# Designing a nanobody against a Blautia DUF3786 protein

The target is a DUF3786 domain-containing protein from Blautia.

Target sequence: MQNTYTISYPEFEIHCIDKSDKDAILCNDIHAKILMLRYFSEGDYMKATGSFLSYRDLPWGEVYYRQFYGRCIMRLAKTYGNRQDVFKRLIEKLAGIRQKYGEVSYEFEVFRELKLCFILWSGDEEFPPSAQILFSDNFPMAFAAEDVAYLGDVILDYMKQEEFDI

Starting nanobody, numbered sequentially rather than by an antibody scheme: EVQLVESGGGLVQTGDSLRLSCAASGSLTRDDVVAWFRQAPGKQRELVARVDVLDDTEYADFAKVRFTISRDTAKQTVYLQMSSLRPEDTAVYYCAVVHLGRVYWGQGTQVTVSS

A model of the two together, with the target as the first chain:
């Protein structure tokens, strides 16, 4: 997400300053608003080291992994694993930077200093497409494992919405 | 990078049990998908059993009751326990691992079930 955001006072409403033609999905979602408020309150503590974590590496990540896998990893794989050209165009709207992992992968920033990496492999006759999602190592300082799963939902919903505009 | 070597195949009689093993070289993790496939002469290769990253198992209909897939990450080994073998189970059995999105295959081990 490359939009600039403000928080209004005293209503604590989130507004996109750099808004493109559509409101950023983050501005309109209650969980997205909660995630932004936590980020703004904790921003000085959220320096990443350059290392990335899987969901299972997060505190309580193993407990919630089944839900995250189904909601986010499987959805990413099924939607874009065999449509990698569409994926590339969408992730570039998020200012994604191509990485060397998998068949196609991109790293992108959702909040300042908080990065995700989406990784895709196409499927074949015997195995379905697959995906992986990695998180910069400062994510546990900002979000619980459940919040991270919801962030994944929000990002994938945003990408689906943007697909109609391409 | 994954190298796979199957073992445990051979000639057995109808009704026998057999355990196949698949040794994986140093890269098998809980985040890998593991599977057994088989190919009888003149037929397409077909799934026998699969364990996904959630440790959920999937079996072909012919295997649901008689076969059990398992893995031991500490021993770097995938197993297929086969029981009540029938002549139609005669095939080359292949181990497969999906690691970081890439599919790796073993060389196969022959299972022959005589009447």
């Amino acid at each position: 997400m490359q939009n600039t955001y403000t928080i209004s006072y005293p209503e604590f409403e989130i507004h996109c300053i750099d808004k493109s033609d559509k409101d950023a999905i983050l501005c309109n979602d209650i969980h997205a608003k909660i995630l932004m408020l936590r980020y703004f309150s904790e921003g000085d503590y959220m320096k990443a080291t350059g290392s990335f974590l899987s969901y299972r590496d997060l505190p309580w990540g193993e407990v919630y992994y089944r839900q995250f896998y189904g909601r986010c990893i499987m959805r990413l794989a099924k939607t874009y694993g065999n449509r990698q050209d569409v994926f590339k165009r969408l992730i570039e709207k998020l200012a994604g930077i191509r990485q060397k992992y998998g068949e196609v992968s991109y790293e992108f920033e959702v909040f300042r200093e908080l990065k995700l990496c989406f990784i895709l492999w196409s499927g074949d006759e015997e195995f379905p497409p697959s995906a992986q999602i990695l998180f910069s190592d400062n994510f546990p300082m900002a979000f619980a494992a459940e919040d991270v799963a919801y962030l994944g939902d929000v990002i994938l919903d945003y990408m689906k919405q943007e697909e109609f505009d391409i | 990078e994954v190298q796979l070597v199957e073992s445990g195949g051979g000639l057995v009689q109808t009704g026998d049990s057999l355990r196949l093993s698949c040794a994986a070289s140093g890269s098998l993790t809980r985040d890998d998908v593991v599977a057994w496939f088989r190919q009888a002469p003149g037929k397409q290769r077909e799934l026998v059993a699969r364990v996904d990253v959630l440790d959920d198992t999937e079996y072909a209909d012919f295997a649901k009751v008689r076969f059990t897939i398992s893995r031991d990450t500490a021993k770097q080994t995938v197993y297929l326990q086969m029981s009540s073998l029938r002549p139609e189970d005669t095939a080359v059995y292949y181990c497969a691992v999906v690691h970081l999105g890439r599919v790796y295959w073993g060389q196969g081990t022959q299972v022959t079930v005589s009447s």

Every structure and every effect on binding described here comes from computation, with no experiment behind it.

## 1. A96W

How does A96W affect the binder's recognition of the target?

Prediction: Recognition suffers badly. Ala96, at the base of CDR3, only grazes the target's Phe127, and with tryptophan there the complex cannot be modelled reliably. The large indole ring probably lacks room.

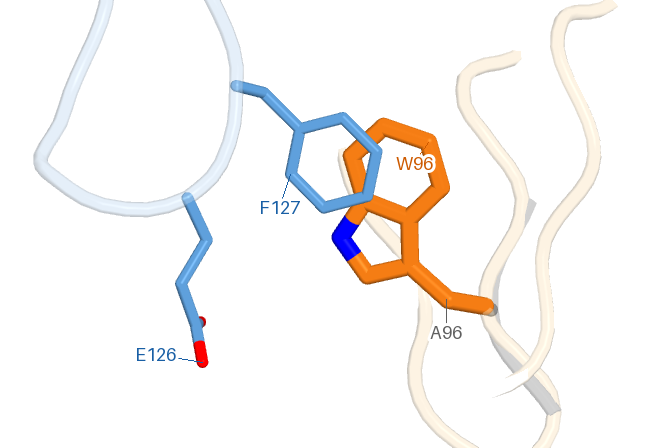
A96W overlaid on the parent pose near Glu126 and Phe127, with the old side chain gray, the new one orange and target residues blue. Dashes in these pictures mark polar contacts in a single prediction; the text goes by what most predictions agree on, which may be fewer bonds.

## 2. A35T

Is A35T enhancing, neutral or detrimental for affinity?

Prediction: Enhancing. This CDR1 position makes only glancing contact with the target's Phe127 before and after, so the contacts do not explain the gain. Thr35 enters the parent sequence.

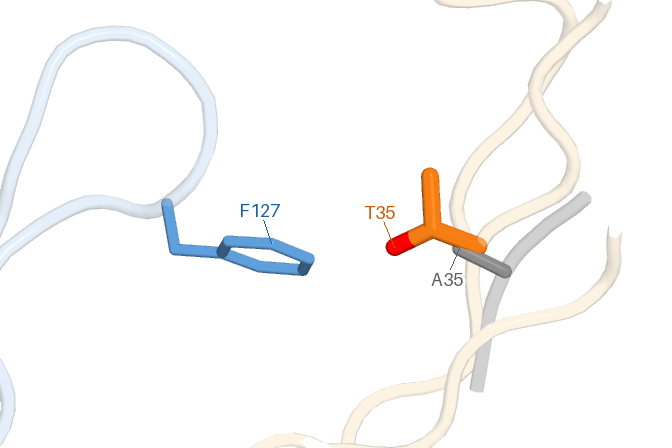
A35T beside the target's Phe127.

## 3. D56E/G101A/V103A

Say we engineer in D56E/G101A/V103A. Gain, loss or no real change in binding?

Prediction: Gain. In CDR2, Glu56 keeps the aspartate's salt bridge to the target's Arg66. In CDR3, Gly101 merely brushed the target's Trp121 and Ser130, whereas Ala101 nestles against Ile119, Leu120 and Ala131. Ala103 retains the valine's contact with Phe127 and adds Trp121.

Elsewhere, the binder's Arg30 and Asp31 gain hydrogen bonds and Val98 reaches Trp121, while Arg50, Leu54 and Leu100 lose hydrogen bonds. CDR3 may fit the hydrophobic surface better, but no replacement can be credited alone. All three are carried forward.

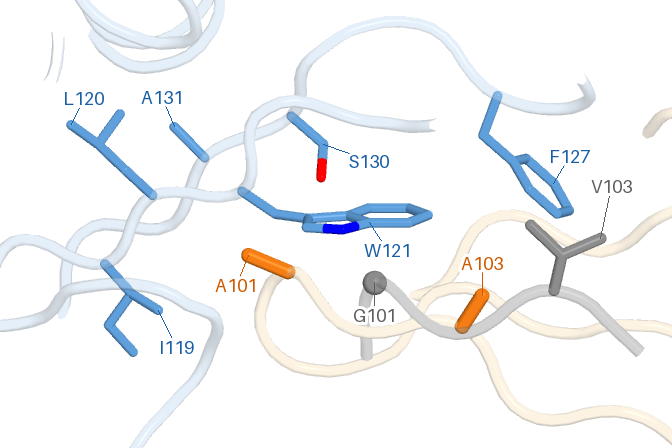
G101A and V103A among the target's Ile119, Leu120, Trp121, Phe127, Ser130 and Ala131.

## 4. A101E

What does A101E do to recognition?

Prediction: It suffers severely. The binder's Ala101 rests on the target's Ile119, Leu120 and Ala131, while the glutamate variant finds no dependable binding mode. A longer, charged side chain is likely a poor match for this snug, nonpolar site.

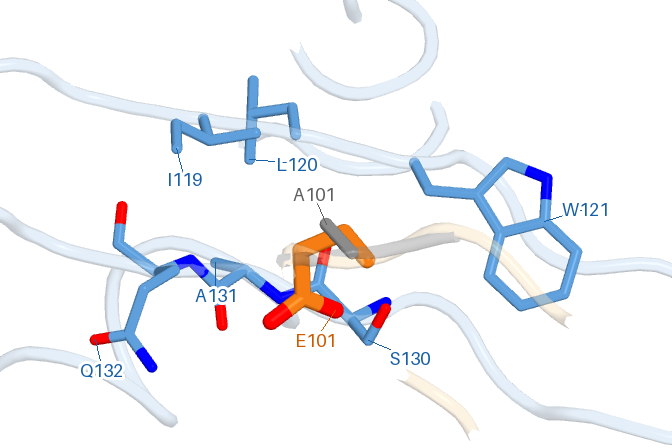
A101E overlaid on the parent pose near the target's Ile119, Leu120, Trp121 and Ala131.

## 5. L54P/L100Y/A103L

How would you classify the effect of L54P/L100Y/A103L on affinity?

Prediction: Strongly detrimental. In the parent sequence, CDR2's Leu54 lies against the target's Tyr65, Arg66 and Tyr69, Leu100 against Tyr101 and Leu134, and Ala103 against Trp121 and Phe127. No convincing complex emerges for the variant. Proline could distort CDR2, or the larger residues could crowd CDR3.

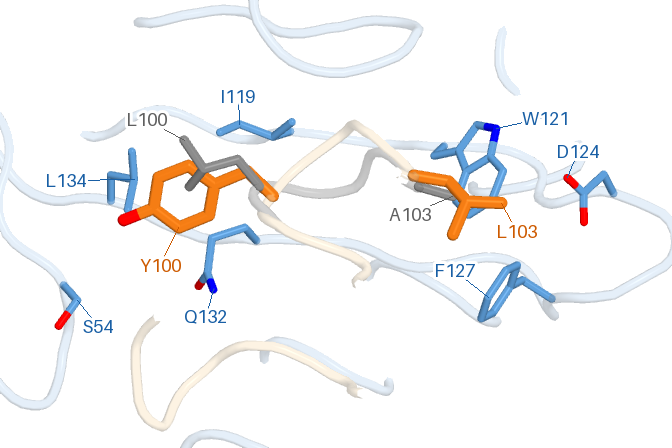
L100Y and A103L overlaid on the parent pose near the target's Ile119, Trp121, Phe127 and Leu134.

## 6. R30D

Suppose we introduce R30D. Does binding gain, lose or hold?

Prediction: A large loss. Arg30 in CDR1 forms a salt bridge with the target's Glu62. It also leans on the target's Arg56, despite their like charges, and hydrogen-bonds to it through the backbone. With aspartate, the binder's placement becomes uncertain, plausibly because a short acid repels Glu62 and offers less contact surface.

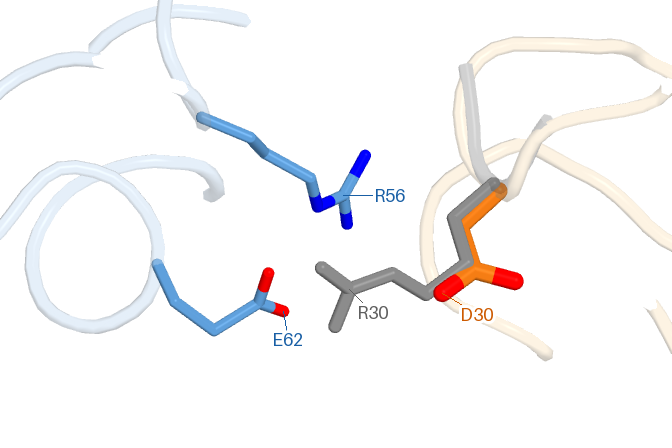
R30D overlaid on the parent pose beside the target's Arg56 and Glu62.

## 7. D31H/L54Q/A96I

How well is the target recognised after D31H/L54Q/A96I?

Prediction: Far less well. The binder's Asp31 pairs with the target's Arg56 and hydrogen-bonds to Ser54, Leu54 covers Tyr65, Arg66 and Tyr69, and Ala96 now rests on Phe127. The variant yields no trustworthy arrangement. Lost charge, added polarity or added bulk could each be responsible.

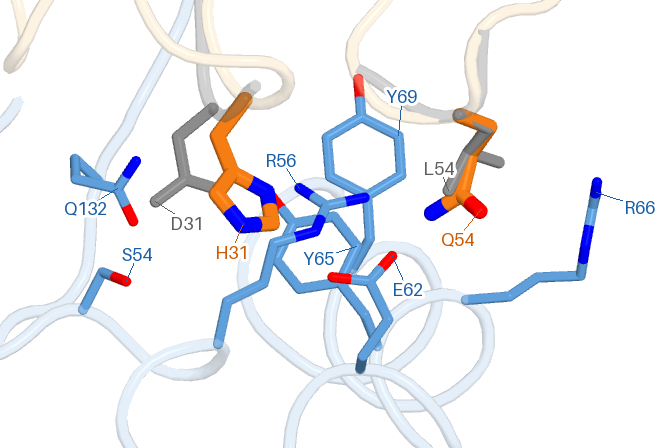
D31H and L54Q overlaid on the parent pose near the target's Ser54, Arg56, Tyr65, Arg66 and Tyr69.

## 8. T35A/E56D/R102G

Does T35A/E56D/R102G enhance affinity, leave it alone or harm it?

Prediction: It does great harm. Two replacements restore starting residues, at the binder's light contact with Phe127 and its salt bridge to Arg66. The third removes CDR3's Arg102, which only skims the target's Trp121. No reliable complex results. The reversions may undo earlier gains, or glycine may loosen the loop.

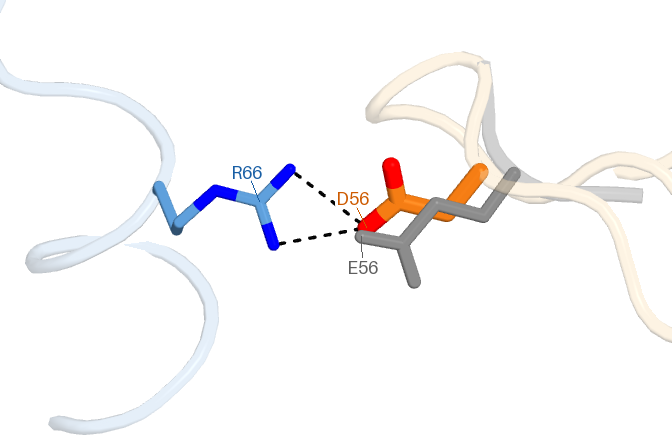
E56D beside the target's Arg66.

## 9. V53I

Say we make V53I. Gain, loss or no real change?

Prediction: A large loss. Like valine, isoleucine at this CDR2 position contacts the target's Tyr65 and Tyr69. However, both it and the binder's Arg30 lose their backbone hydrogen bonds to Arg56, although Arg50 regains a bond to the backbone of the target's Glu126. The extra carbon may nudge the loops out of position.

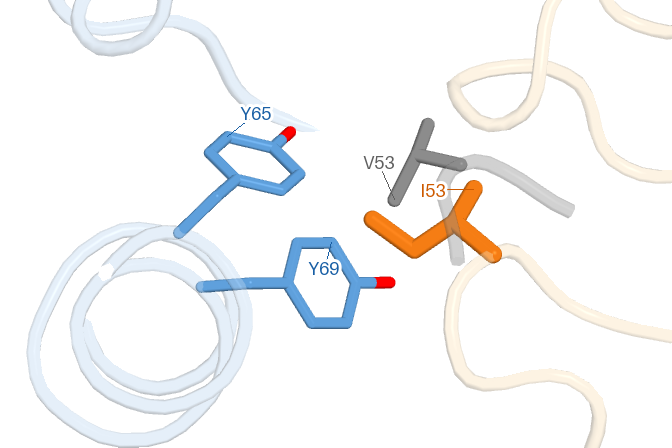
V53I against the target's Tyr65 and Tyr69.

## 10. R30Y/D31T/A101Q

What happens to recognition with R30Y/D31T/A101Q?

Prediction: It deteriorates sharply. CDR1 gives up the charges that pair with the target's Glu62 and Arg56, and a larger, polar glutamine replaces the alanine facing Ile119, Leu120 and Ala131. The model cannot settle on a pose, and either region could be the cause.

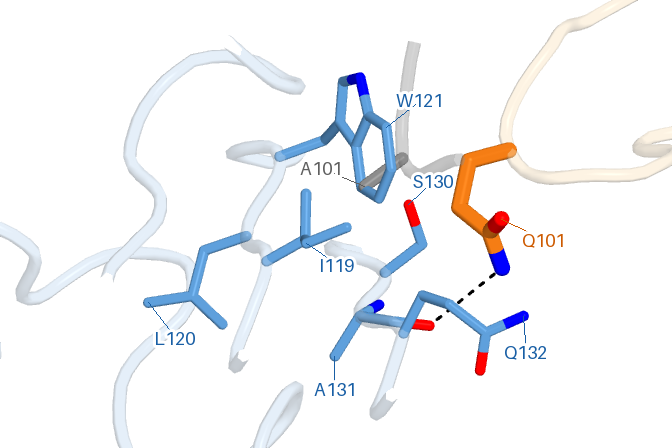
A101Q near the target's Ile119, Leu120, Trp121 and Ala131.

## 11. L54Q

Taken alone, is L54Q enhancing, neutral or detrimental?

Prediction: Strongly detrimental. The binder's leucine fits against the target's Tyr65, Arg66 and Tyr69, but glutamine leaves no well-defined complex. The tyrosine rings probably prefer a hydrophobic partner. This replacement could by itself account for variant 7, which therefore says little about D31H or A96I.

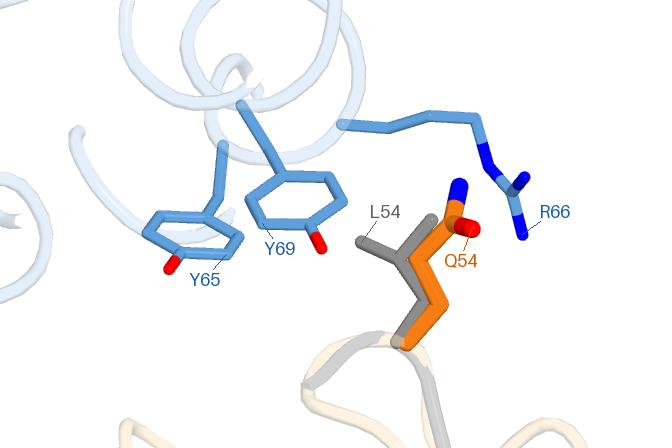
L54Q overlaid on the parent pose beside the target's Tyr65, Arg66 and Tyr69.

## 12. R50K/E56R/A101I

If we build in R50K/E56R/A101I, which way does binding move?

Prediction: Steeply down. CDR2's Arg50 has only marginal contact with the target's Glu126, and lysine preserves its charge. E56R, however, sets a positive charge opposite its former partner Arg66, and A101I adds bulk by Ile119, Leu120 and Ala131. No credible pose is found, with repulsion and crowding both possible reasons.

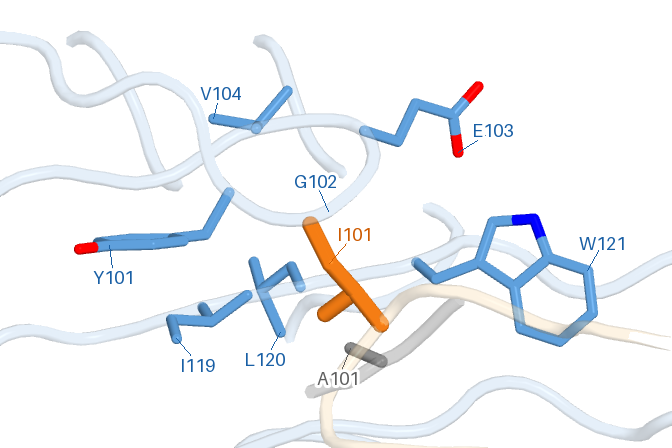
A101I overlaid on the parent pose near the target's Tyr101, Ile119, Leu120 and Trp121.

## 13. V53P

How does recognition respond to V53P?

Prediction: It improves. Proline keeps the valine's backbone hydrogen bond to the target's Arg56 and its contacts with Tyr65 and Tyr69. The binder's Asp31 now also meets Tyr65, while Ala96 eases away from Phe127. The compact ring may steady CDR2 without the extra bulk of isoleucine. Pro53 joins the parent sequence.

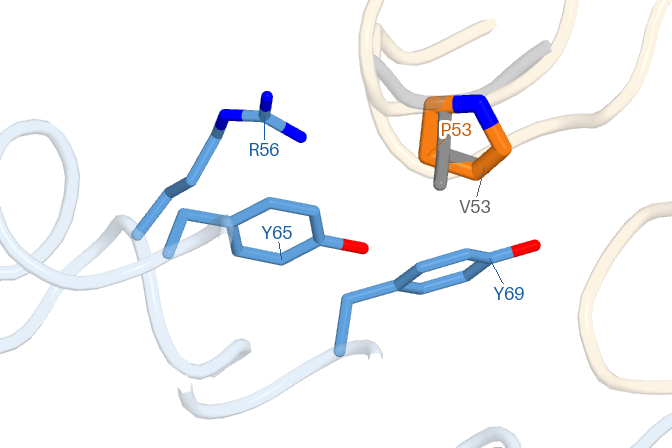
V53P with the target's Arg56, Tyr65 and Tyr69.

## 14. V33T

Where does V33T fall: enhancing, neutral or detrimental for affinity?

Prediction: Neutral. Neither residue at this CDR1 position touches the target consistently, and their similar shapes presumably make the exchange easy. The parent sequence keeps Val33.

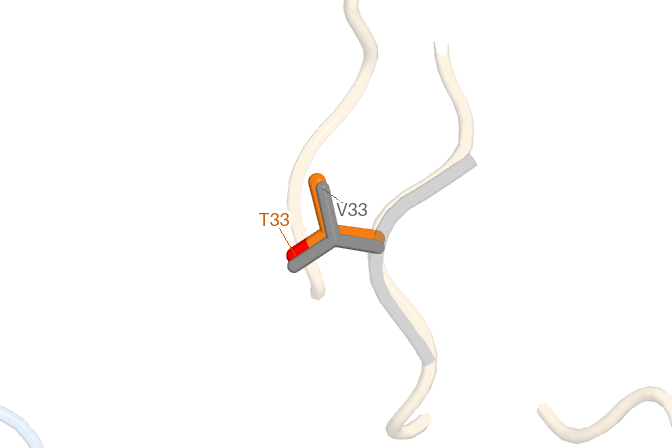
V33T, with no target residue near enough to draw.

## 15. A101V

Say we engineer in A101V. Gain, loss or no real change?

Prediction: A large loss. Valine keeps the alanine's contact with the target's Ile119 but trades Leu120 and Ala131 for Tyr101 and Leu134, and the binder shifts. Its Arg30 loses the backbone hydrogen bond to Arg56, and Phe37 leaves Glu126. Asp31 moves from Tyr65 onto Ser54 and Arg56, close to the target's like-charged Asp57. Since nonpolar valine and charged glutamate both fare poorly, size seems to be the limit here.

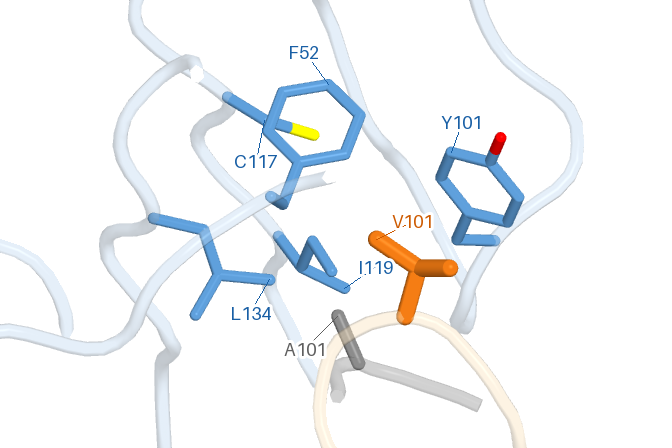
A101V near the target's Tyr101, Ile119 and Leu134, with the parent binder overlaid on the new pose.

## 16. R30I/D31L/T35N

What is the effect of R30I/D31L/T35N on recognition?

Prediction: Recognition suffers greatly. Hydrophobic residues replace CDR1's charged partners for the target's Glu62 and Arg56, and asparagine replaces the threonine near Phe127. The variant has no dependable placement. Losing both salt bridges is a plausible cause, though T35N may contribute.

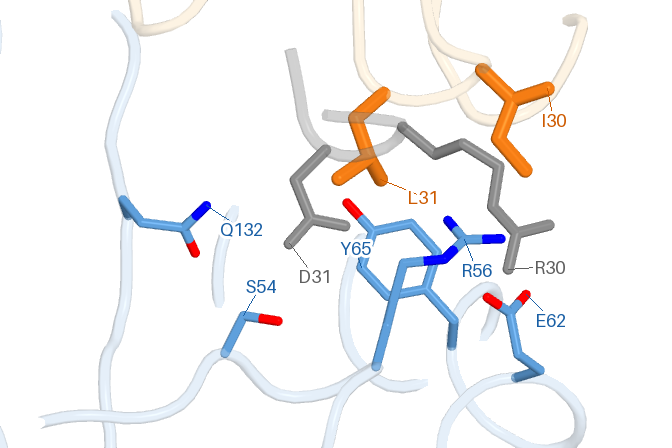
D31L and R30I near the target's Ser54, Arg56, Glu62 and Tyr65.

## What the predictions favor

The best design is variant 13, carrying A35T/V53P/D56E/G101A/V103A. It is predicted to bind far better than the starting nanobody, and its interface is modelled with confidence.

Final sequence: EVQLVESGGGLVQTGDSLRLSCAASGSLTRDDVVTWFRQAPGKQRELVARVDPLDETEYADFAKVRFTISRDTAKQTVYLQMSSLRPEDTAVYYCAVVHLARAYWGQGTQVTVSS

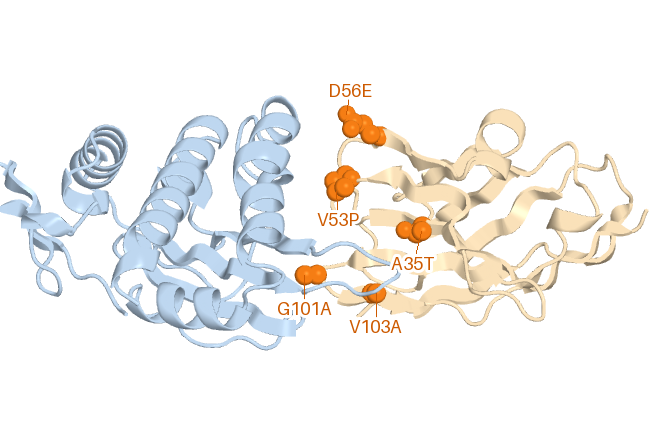
The final complex, with the target pale blue, the binder pale orange and side chains that differ from the start as orange spheres.

Along the target's helical surface, the predictions favor complementary charges: binder Arg30 for Glu62, Asp31 for Arg56 and an acid at 56 for Arg66. The target's Tyr65 and Tyr69 suit a compact proline at binder position 53 and a hydrophobic leucine at 54.

On the target's strands, they favor nonpolar CDR3 residues: Val98 and Ala103 against Trp121, Leu100 against Ile119 and Leu134, and a small alanine at 101. The target's Glu126–Phe127 loop is held by framework Phe37 and Trp105, with Arg45 and Arg50 supplying polar bonds, though none of these was varied alone. Nearby, threonine is preferred over alanine at binder position 35.

The binder changes to avoid are side chains larger than alanine at 101, tryptophan at 96, isoleucine at 53, glutamine at 54 and charge reversal at 30.